# Side-chain replacements in a minibinder against a peroxiredoxin

The target is the peroxiredoxin from Parenemella sanctibonifatiensis.

Target sequence: MTASRLRLRDHHGVPVSWPPPGPTVVVAVPYAFTDVCASELDALDAALPELEAAGVTAYGLSCDAPYSQRAWAEQRGWRLELISDHWPHGALSRELGWFDEDRGCAVRGSAYADRGTVVWNETSADHRDIGGLVRRVLAARVG

Starting binder sequence: GRKELIEFLKKFLPDFDEERIKYIAIIIQRIRSKELTKEQKELYKMHLREVVGEKGEELIEELGL

Predicted starting complex, target first:
């Protein structure tokens, strides 16, 4: 089937498979260099040891070019990898229902995928509780 | 606003399709944002040059970016 047509890469140019074959959480943000988005990704980055121990890969996502994402990650000190959804503009965001046409960016979308399937997908208008999101992802790993 | 920028870009970059023109307009709006530092805007200008190619510097000068 046509499960993976996107040529996604992270902010270092490393290929990203979507839908992913193994457990993966993605947290999308509108734009690099914003404090609210940074606080969410700070929390996701801080949760990486727990996620990695459970066999879960984590990504941030924005429609920014890799240049901006690398500068941002360096500024924040993240190990977290960021999917660069810049070209085709918002391609993954559009597939997930996360693309804001008026702003040209992703909304605050969150998704968990495993075994080539998106298990859940949600959006938020407001700041997300990333700790709660991580706990929910880790609980899914028990099953 | 954005509509006027897109019409200008279509004339300035007649060989670019509408999807690319819209993307370029978004990059320019980020460069014009008051929320970004000068250094952060330079990262968007670098990307703009890459996307536009040969006319990138001229476009930056024409728009006062």
């Amino acid at each position: 089937m046509t499960a993976s047509r996107l040529r996604l890469r992270d902010h270092h140019g490393v290929p990203v498979s979507w839908p992913p074959p193994g457990p993966t959480v993605v947290v999308a943000v509108p734009y690099a260099f914003t404090d609210v988005c940074a606080s969410e990704l700070d929390a996701l980055d801080a949760a990486l040891p727990e996620l990695e121990a459970a066999g879960v890969t984590a990504y941030g996502l924005s429609c920014d070019a890799p240049y901006s994402q690398r500068a941002w990650a360096e500024q924040r000190g993240w190990r977290l990898e960021l999917i660069s959804d810049h070209w085709p503009h918002g391609a993954l965001s559009r597939e997930l229902g996360w693309f804001d046409e008026d702003r040209g960016c992703a909304v605050r979308g969150s998704a968990y995928a495993d075994r080539g399937t998106v298990v859940w997908n949600e959006t938020s208008a407001d700041h997300r509780d990333i700790g709660g999101l991580v706990r929910r992802v880790l609980a899914a790993r028990v099953g | 606003g954005r509509k006027e920028l897109i019409e200008f870009l279509k004339k300035f970059l007649p060989d670019f399709d509408e999807e690319r023109i819209k993307y370029i307009a978004i990059i320019i709006q980020r460069i014009r944002s008051k929320e970004l530092t000068k250094e952060q805007k330079e990262l968007y200008k670098m990307h703009l040059r890459e996307v536009v190619g040969e006319k990138g510097e001229e476009l930056i000068e024409e728009l006062g970016l």

All structures and binding outcomes here are computational predictions, and none has been measured.

## Contacts around target His89, Tyr67 and Phe33

Round 1 changes binder Ile26 to Phe. The isoleucine, in helix 2, rests against target His89 and Gly104. When introduced into this binder, the replacement is predicted to impair binding relative to the template, the best design so far. The ring keeps both partners and also reaches target Tyr31, Cys63 and Asp64. Binder Arg30 gains a salt bridge to target Asp64, and binder Leu43 meets target Tyr67. However, binder Arg2 loses its hydrogen bond to the target's Asp102 backbone, and binder Glu50 loses hold of Tyr67. Fitting the larger ring may disturb both ends of the interface, and Ile26 stays.

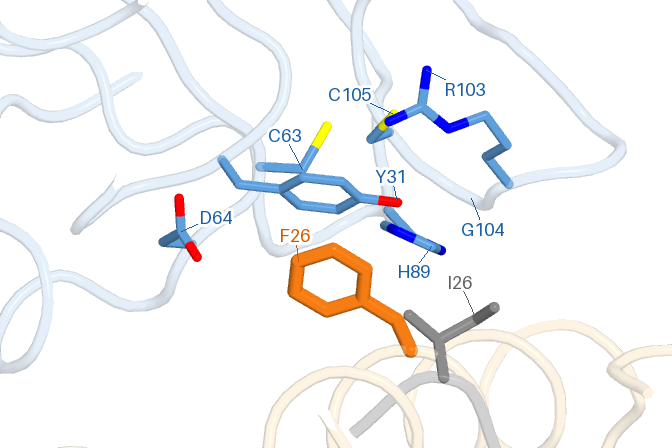
Ile26 to Phe near target Tyr31, Cys63, Asp64, His89 and Gly104, with the old side chain in gray, the new one in orange and target residues in blue. Each close-up shows one of several predicted models, with close polar atoms joined by dashes; some don't hold up in repeat predictions, and the text doesn't count them.

Round 2 changes binder Glu50 to Tyr. This helix 3 glutamate lies against target Tyr67 and hydrogen bonds to it. Owing to the replacement, the modelled complex weakens. The new ring only grazes Tyr67, and although binder His47 picks up a hydrogen bond to that residue, this apparently does not make up for the lost glutamate contacts.

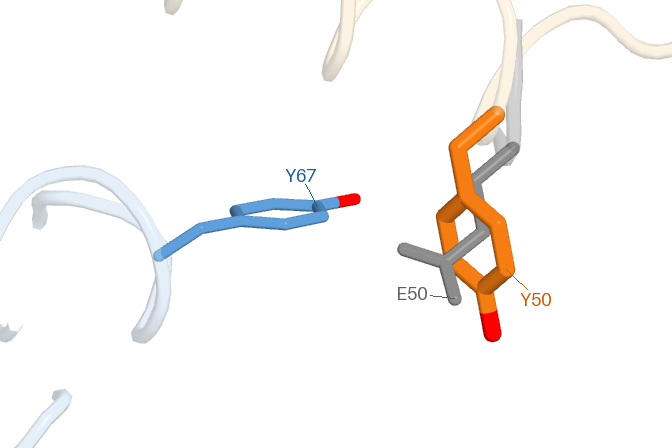
Glu50 to Tyr, shown with target Tyr67.

Round 3 changes binder Leu43 to Met, at a helix 3 position that contacts target Phe33. The replacement renders the binder far less sticky toward the target in the prediction. No reliable bound arrangement emerges, so there are no new contacts to examine. One possibility is that the flexible methionine offers Phe33 a less well-defined surface than branched leucine does.

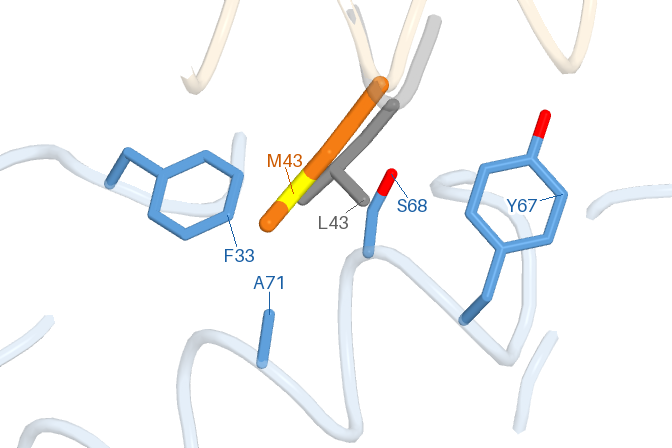
Leu43 to Met, shown with target Phe33, Tyr67, Ser68 and Ala71.

Round 4 tries binder Glu50 to Lys, reversing the charge of the residue that hydrogen bonds to target Tyr67. Binding drops, according to the model, and the binder cannot be placed with confidence. Lysine cannot accept a hydrogen bond from a tyrosine hydroxyl as a carboxylate can, which may contribute.

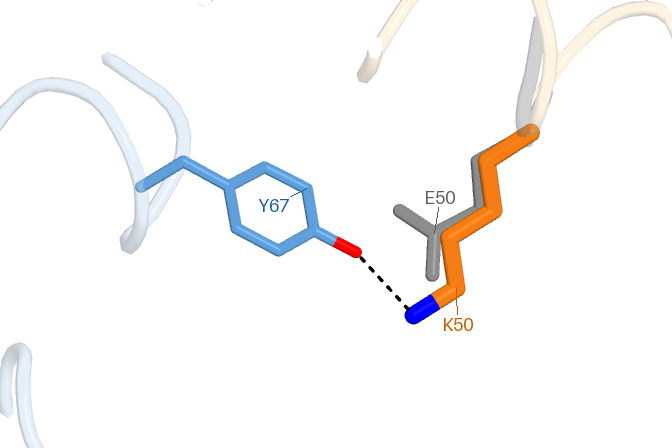
Glu50 to Lys, shown with target Tyr67.

Round 5 changes binder Leu36 to Trp. The leucine sits in the loop between helices 2 and 3, touching target Phe33. After the replacement, the predicted affinity is lower. The tryptophan lies against target Tyr31 and Thr34 instead, and the binder shifts on the target. Binder Arg30 trades its hydrogen bond to the target's Ala32 backbone for one to the Arg103 backbone, and binder Gln40 gains one to the Phe33 backbone. Meanwhile, binder Ile26 leaves target His89, and binder Glu50 loses its bond to target Tyr67. The indole seems too bulky to take the leucine's place without displacing the binder.

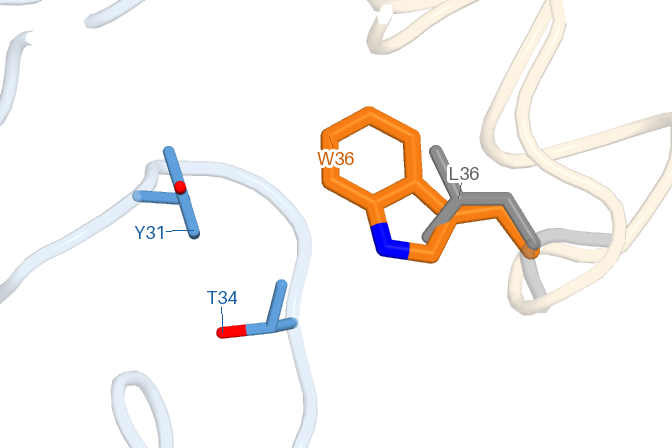
Leu36 to Trp near target Tyr31 and Thr34, with the old binder superimposed on the new pose.

Round 6 changes binder Glu50 to Leu, putting a nonpolar group where the glutamate both touches and hydrogen bonds to target Tyr67. In this variant, predicted recognition of the target is poorer than in the template. Leucine preserves the packing but cannot form the bond. Together with the tyrosine and lysine variants, this suggests that the carboxylate's hydrogen bond matters in this template, which is still the starting design.

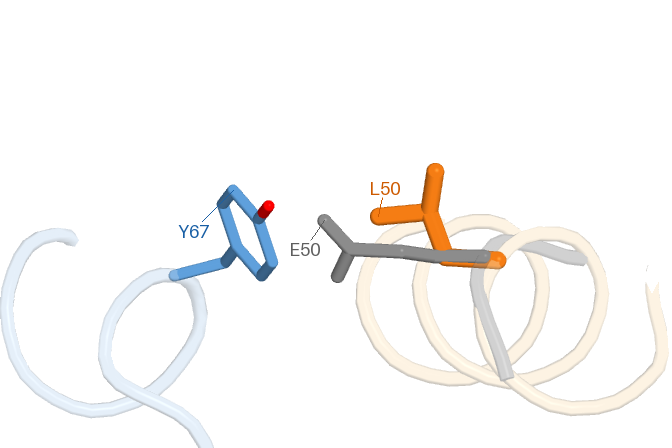
Glu50 to Leu, shown with target Tyr67.

## Binder helix 3 against target Ala65 to Ala71

Round 7 changes binder His47 to Tyr. The histidine lies against target Ala65 and Tyr67, where a target loop runs into a helix. When introduced into this binder, tyrosine is expected to impair binding. The prediction gives no dependable pose, so the cause is uncertain, although the longer ring may lack room so near the target's backbone.

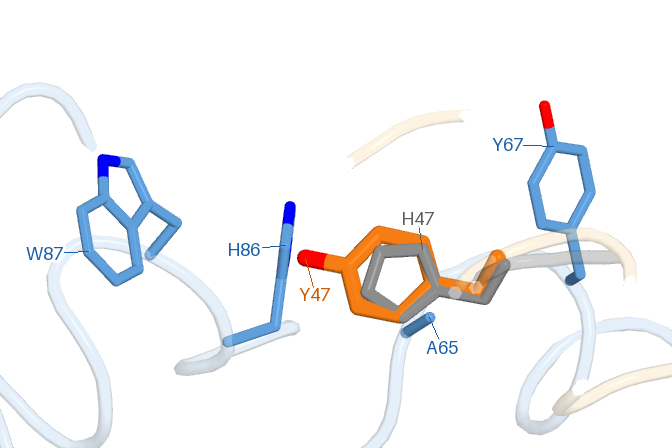
His47 to Tyr, shown with target Ala65, Tyr67, His86 and Trp87.

Round 8 changes binder His47 to Asp, at the same site beside target Ala65 and Tyr67. Owing to this replacement, the predicted complex strengthens, and the variant becomes the template. Aspartate keeps both contacts and adds hydrogen bonds to the backbone of Tyr67 and Ser68 and to the Ser68 side chain. Binder Leu43 now reaches target Ala71 and binder Tyr44 packs against target Asp64, while binder Glu50 gives up its bond to Tyr67. The first turn of a helix exposes backbone NH groups and carries a partial positive charge, so a short, negatively charged side chain probably serves as a cap here.

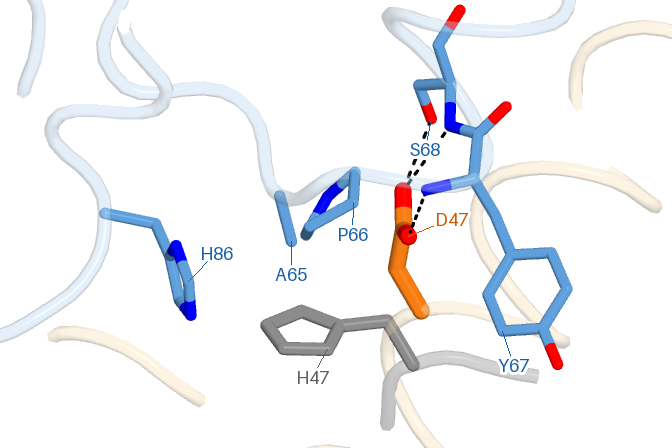
His47 to Asp, shown with target Ala65, Pro66, Tyr67, Ser68 and His86.

Round 9 changes binder Leu43 to Tyr. In the current template, the leucine touches target Phe33, Ser68 and Ala71. The replacement renders the binder far stickier toward the target in the model, and it is carried forward alongside Asp47. Tyrosine touches the same residues, so the identity of its partners does not explain the gain. A broad, rigid ring may cover this patch more fully than leucine or methionine, with aromatic packing against Phe33.

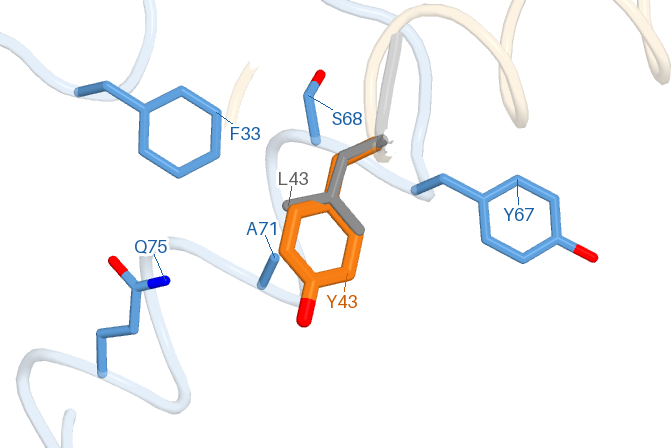
Leu43 to Tyr, shown with target Phe33, Tyr67, Ser68, Ala71 and Gln75.

## Binder helix 2 and the neighboring loops

Round 10 tries binder Tyr23 to Leu, at a helix 2 position that meets target His86, Trp87 and His89. Binding rises, according to the model, and Leu23 joins the template. Leucine retains all of these partners. Binder Glu19 now touches target His89 and hydrogen bonds to its backbone, and binder Lys22 bonds to the backbone of target Glu101. The smaller side chain plausibly lets helix 2 settle closer to the target's loops, bringing its polar neighbors within reach.

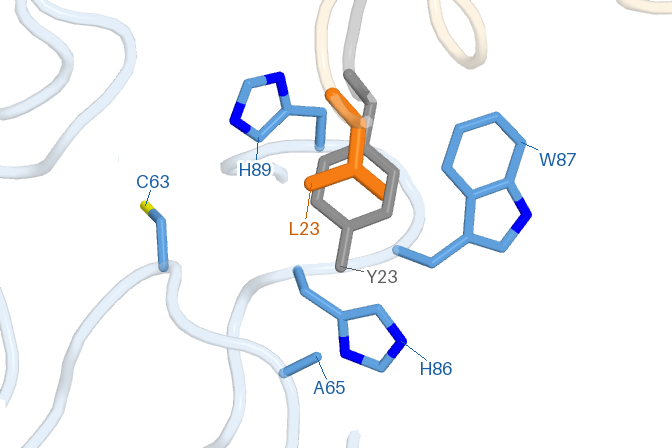
Tyr23 to Leu, shown with target Cys63, Ala65, His86, Trp87 and His89.

Round 11 changes binder Arg30 to Lys. This helix 2 arginine lies along target Tyr31 and hydrogen bonds to the backbone of target Ala32. After the replacement, the computed affinity is lower. Lysine still touches Tyr31 but misses the backbone bond, and binder Tyr44 no longer packs against target Asp64. Positive charge alone seems insufficient, and the reach and geometry of the guanidinium group probably matter.

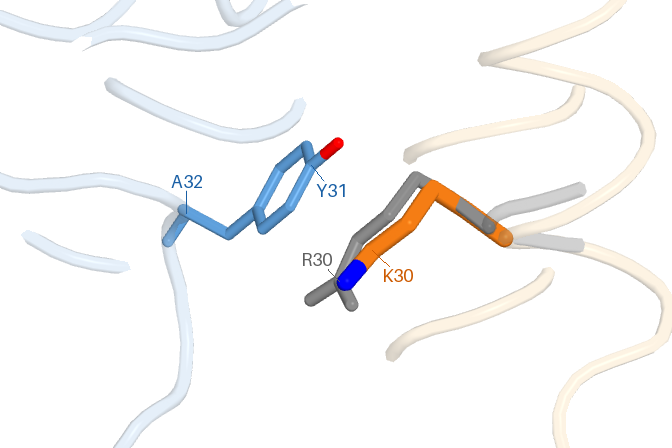
Arg30 to Lys, shown with target Tyr31 and Ala32.

Round 12 returns to helix 3 and changes binder Asp47 to Asn. The aspartate touches target Ala65 and Tyr67 and hydrogen bonds to Tyr67 and Ser68. In this variant, predicted recognition is far poorer than in the template, and no credible pose is found. Asparagine is nearly the same size, but it is neutral and has a donor in place of one accepting oxygen. The result supports the inference that the start of the target helix favors a carboxylate.

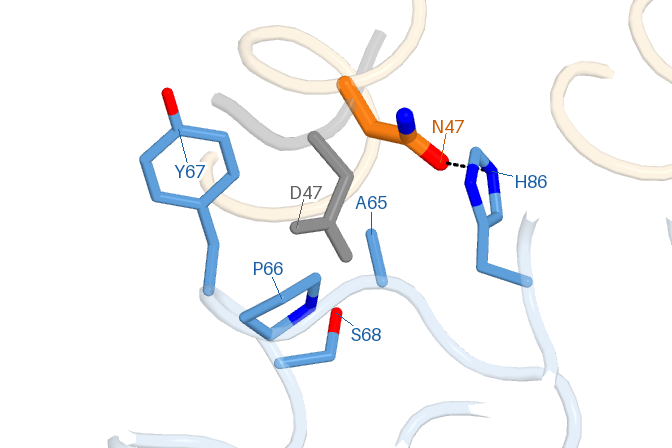
Asp47 to Asn, shown with target Ala65, Pro66, Tyr67, Ser68 and His86.

Round 13 changes binder Arg30 to Trp, exchanging the partner of target Tyr31 and Ala32 for a large aromatic group. When introduced into this binder, tryptophan impairs predicted binding. It contacts Tyr31 but makes no bond to the Ala32 backbone, which binder Tyr44 engages instead. Binder Glu19 stops packing against target His89, and binder Leu36 leaves target Phe33. The loss of arginine's bond may thus be compounded by the indole's bulk.

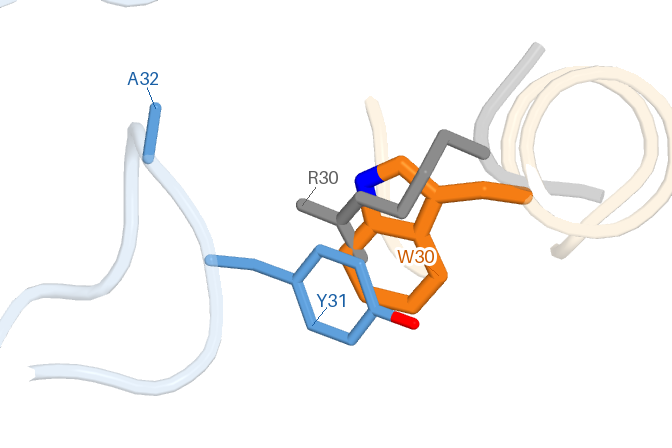
Arg30 to Trp, shown with target Tyr31 and Ala32.

Round 14 changes binder Leu13 to Phe, in a loop that makes no persistent contact with the target. With this replacement, the modelled complex stays about as stable as before. Phenylalanine also finds no lasting partner, which probably accounts for the neutral result, and the template keeps Leu13.

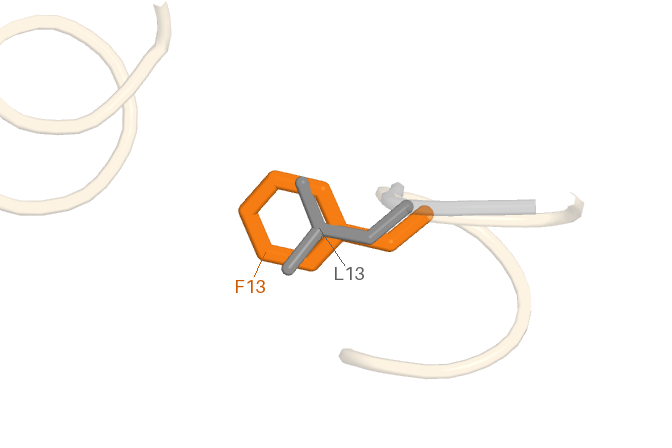
Leu13 to Phe, with no target residue near enough to be drawn.

## The surfaces of target Phe33, Tyr31 and Tyr67

Round 15 changes binder Tyr43 to Leu, restoring the starting residue where the ring now rests on target Phe33 and Ala71. The replacement renders the binder less sticky toward the target in the prediction, so Tyr43 stays. Leucine touches the same residues, but binder Glu19 loses its packing against target His89, and binder Lys22 loses its bond to the target's Glu101 backbone. These distant losses suggest that the ring helps set the position of the whole binder.

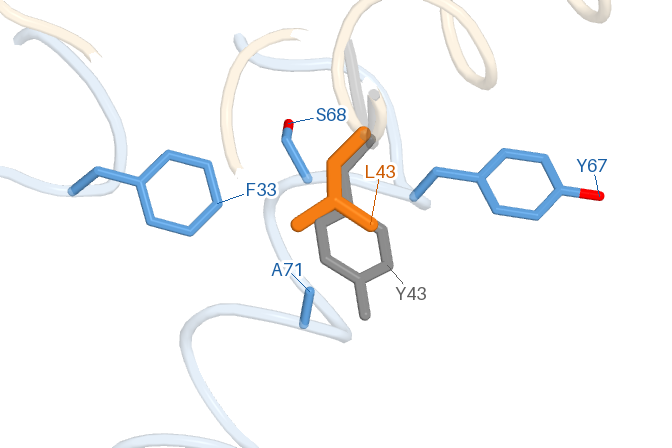
Tyr43 to Leu, shown with target Phe33, Tyr67, Ser68 and Ala71.

Round 16 tries binder Arg30 to Leu, placing a compact nonpolar residue where arginine meets target Tyr31 and the Ala32 backbone. Binding drops, according to the model. Like lysine and tryptophan, leucine keeps the Tyr31 contact without the hydrogen bond. That shared loss is the simplest explanation for all three results.

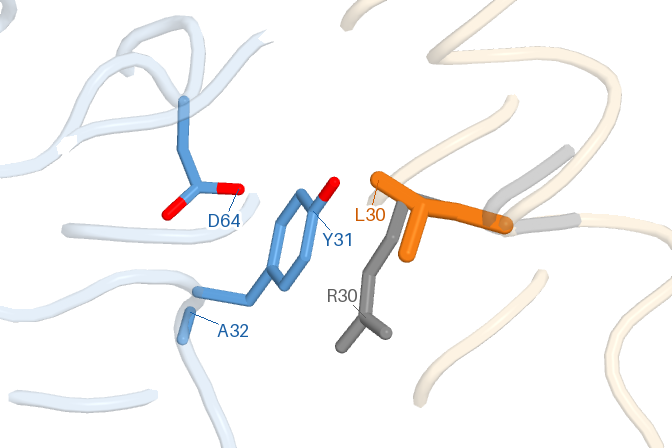
Arg30 to Leu, shown with target Tyr31, Ala32 and Asp64.

Round 17 changes binder Met46 to Phe, at a helix 3 position that leans on target Tyr67. After the replacement, the predicted affinity is much lower. Phenylalanine still touches Tyr67, and binder Tyr43 now does too. However, binder Tyr44 loses its packing against target Asp64 and Ser68, as does binder Glu19 against target His89. The rigid ring may push helix 3 out of position where methionine can bend to fit.

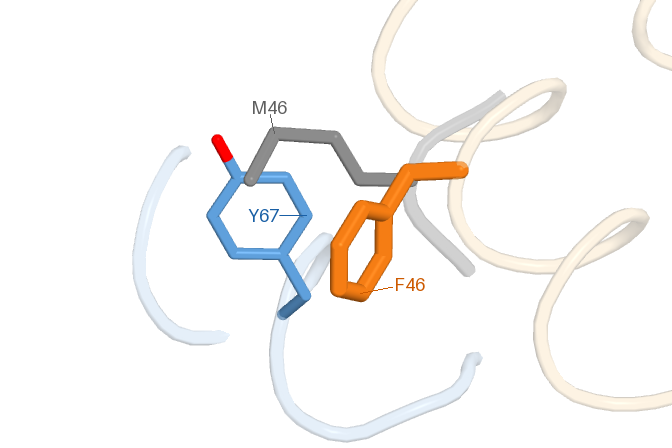
Met46 to Phe, shown with target Tyr67.

## The assembled interface

The best design is the template from round 10, which carries His47 to Asp, Leu43 to Tyr and Tyr23 to Leu. It is predicted to bind far better than the starting design, and its interface is modelled with confidence.

Final binder sequence: GRKELIEFLKKFLPDFDEERIKLIAIIIQRIRSKELTKEQKEYYKMDLREVVGEKGEELIEELGL

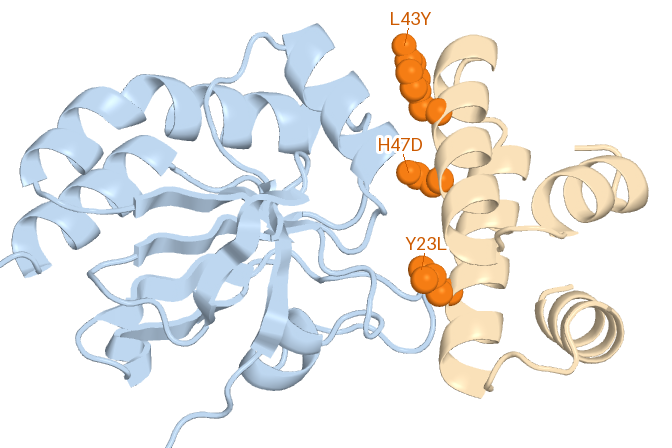
The whole final complex, with the target in pale blue, the binder in pale orange and the side chains that differ from the start as orange spheres.

## What the target asks of a binder

On binder helix 3, the predictions favor aspartate at position 47, accepting hydrogen bonds from target Tyr67 and Ser68, and tyrosine at position 43, covering target Phe33 and Ala71. Flexible methionine is preferred over phenylalanine at position 46, beside target Tyr67. Glutamate is favored at position 50 in the starting design, although it has no steady contact in the final one.

On helix 2, they favor leucine at position 23 against target His86, Trp87 and His89, isoleucine at position 26 beside target Gly104, and arginine at position 30 to reach the target's Ala32 backbone. Leucine suits loop position 36, next to target Phe33. Binder Arg2, Glu19, Arg20, Lys22, Gln40 and Tyr44 complete the modelled interface, including a salt bridge from Lys22 to target Glu101, but are not tested by replacement.

The predictions argue against larger aromatic residues at binder positions 26, 30, 36, 46, 47 and 50, even when they add contacts. They also disfavor seemingly conservative replacements, namely Asp47 to Asn, Arg30 to Lys and Leu43 to Met. Overall, this target appears to reward well-placed hydrogen bonds to its backbone and nonpolar side chains sized to each patch.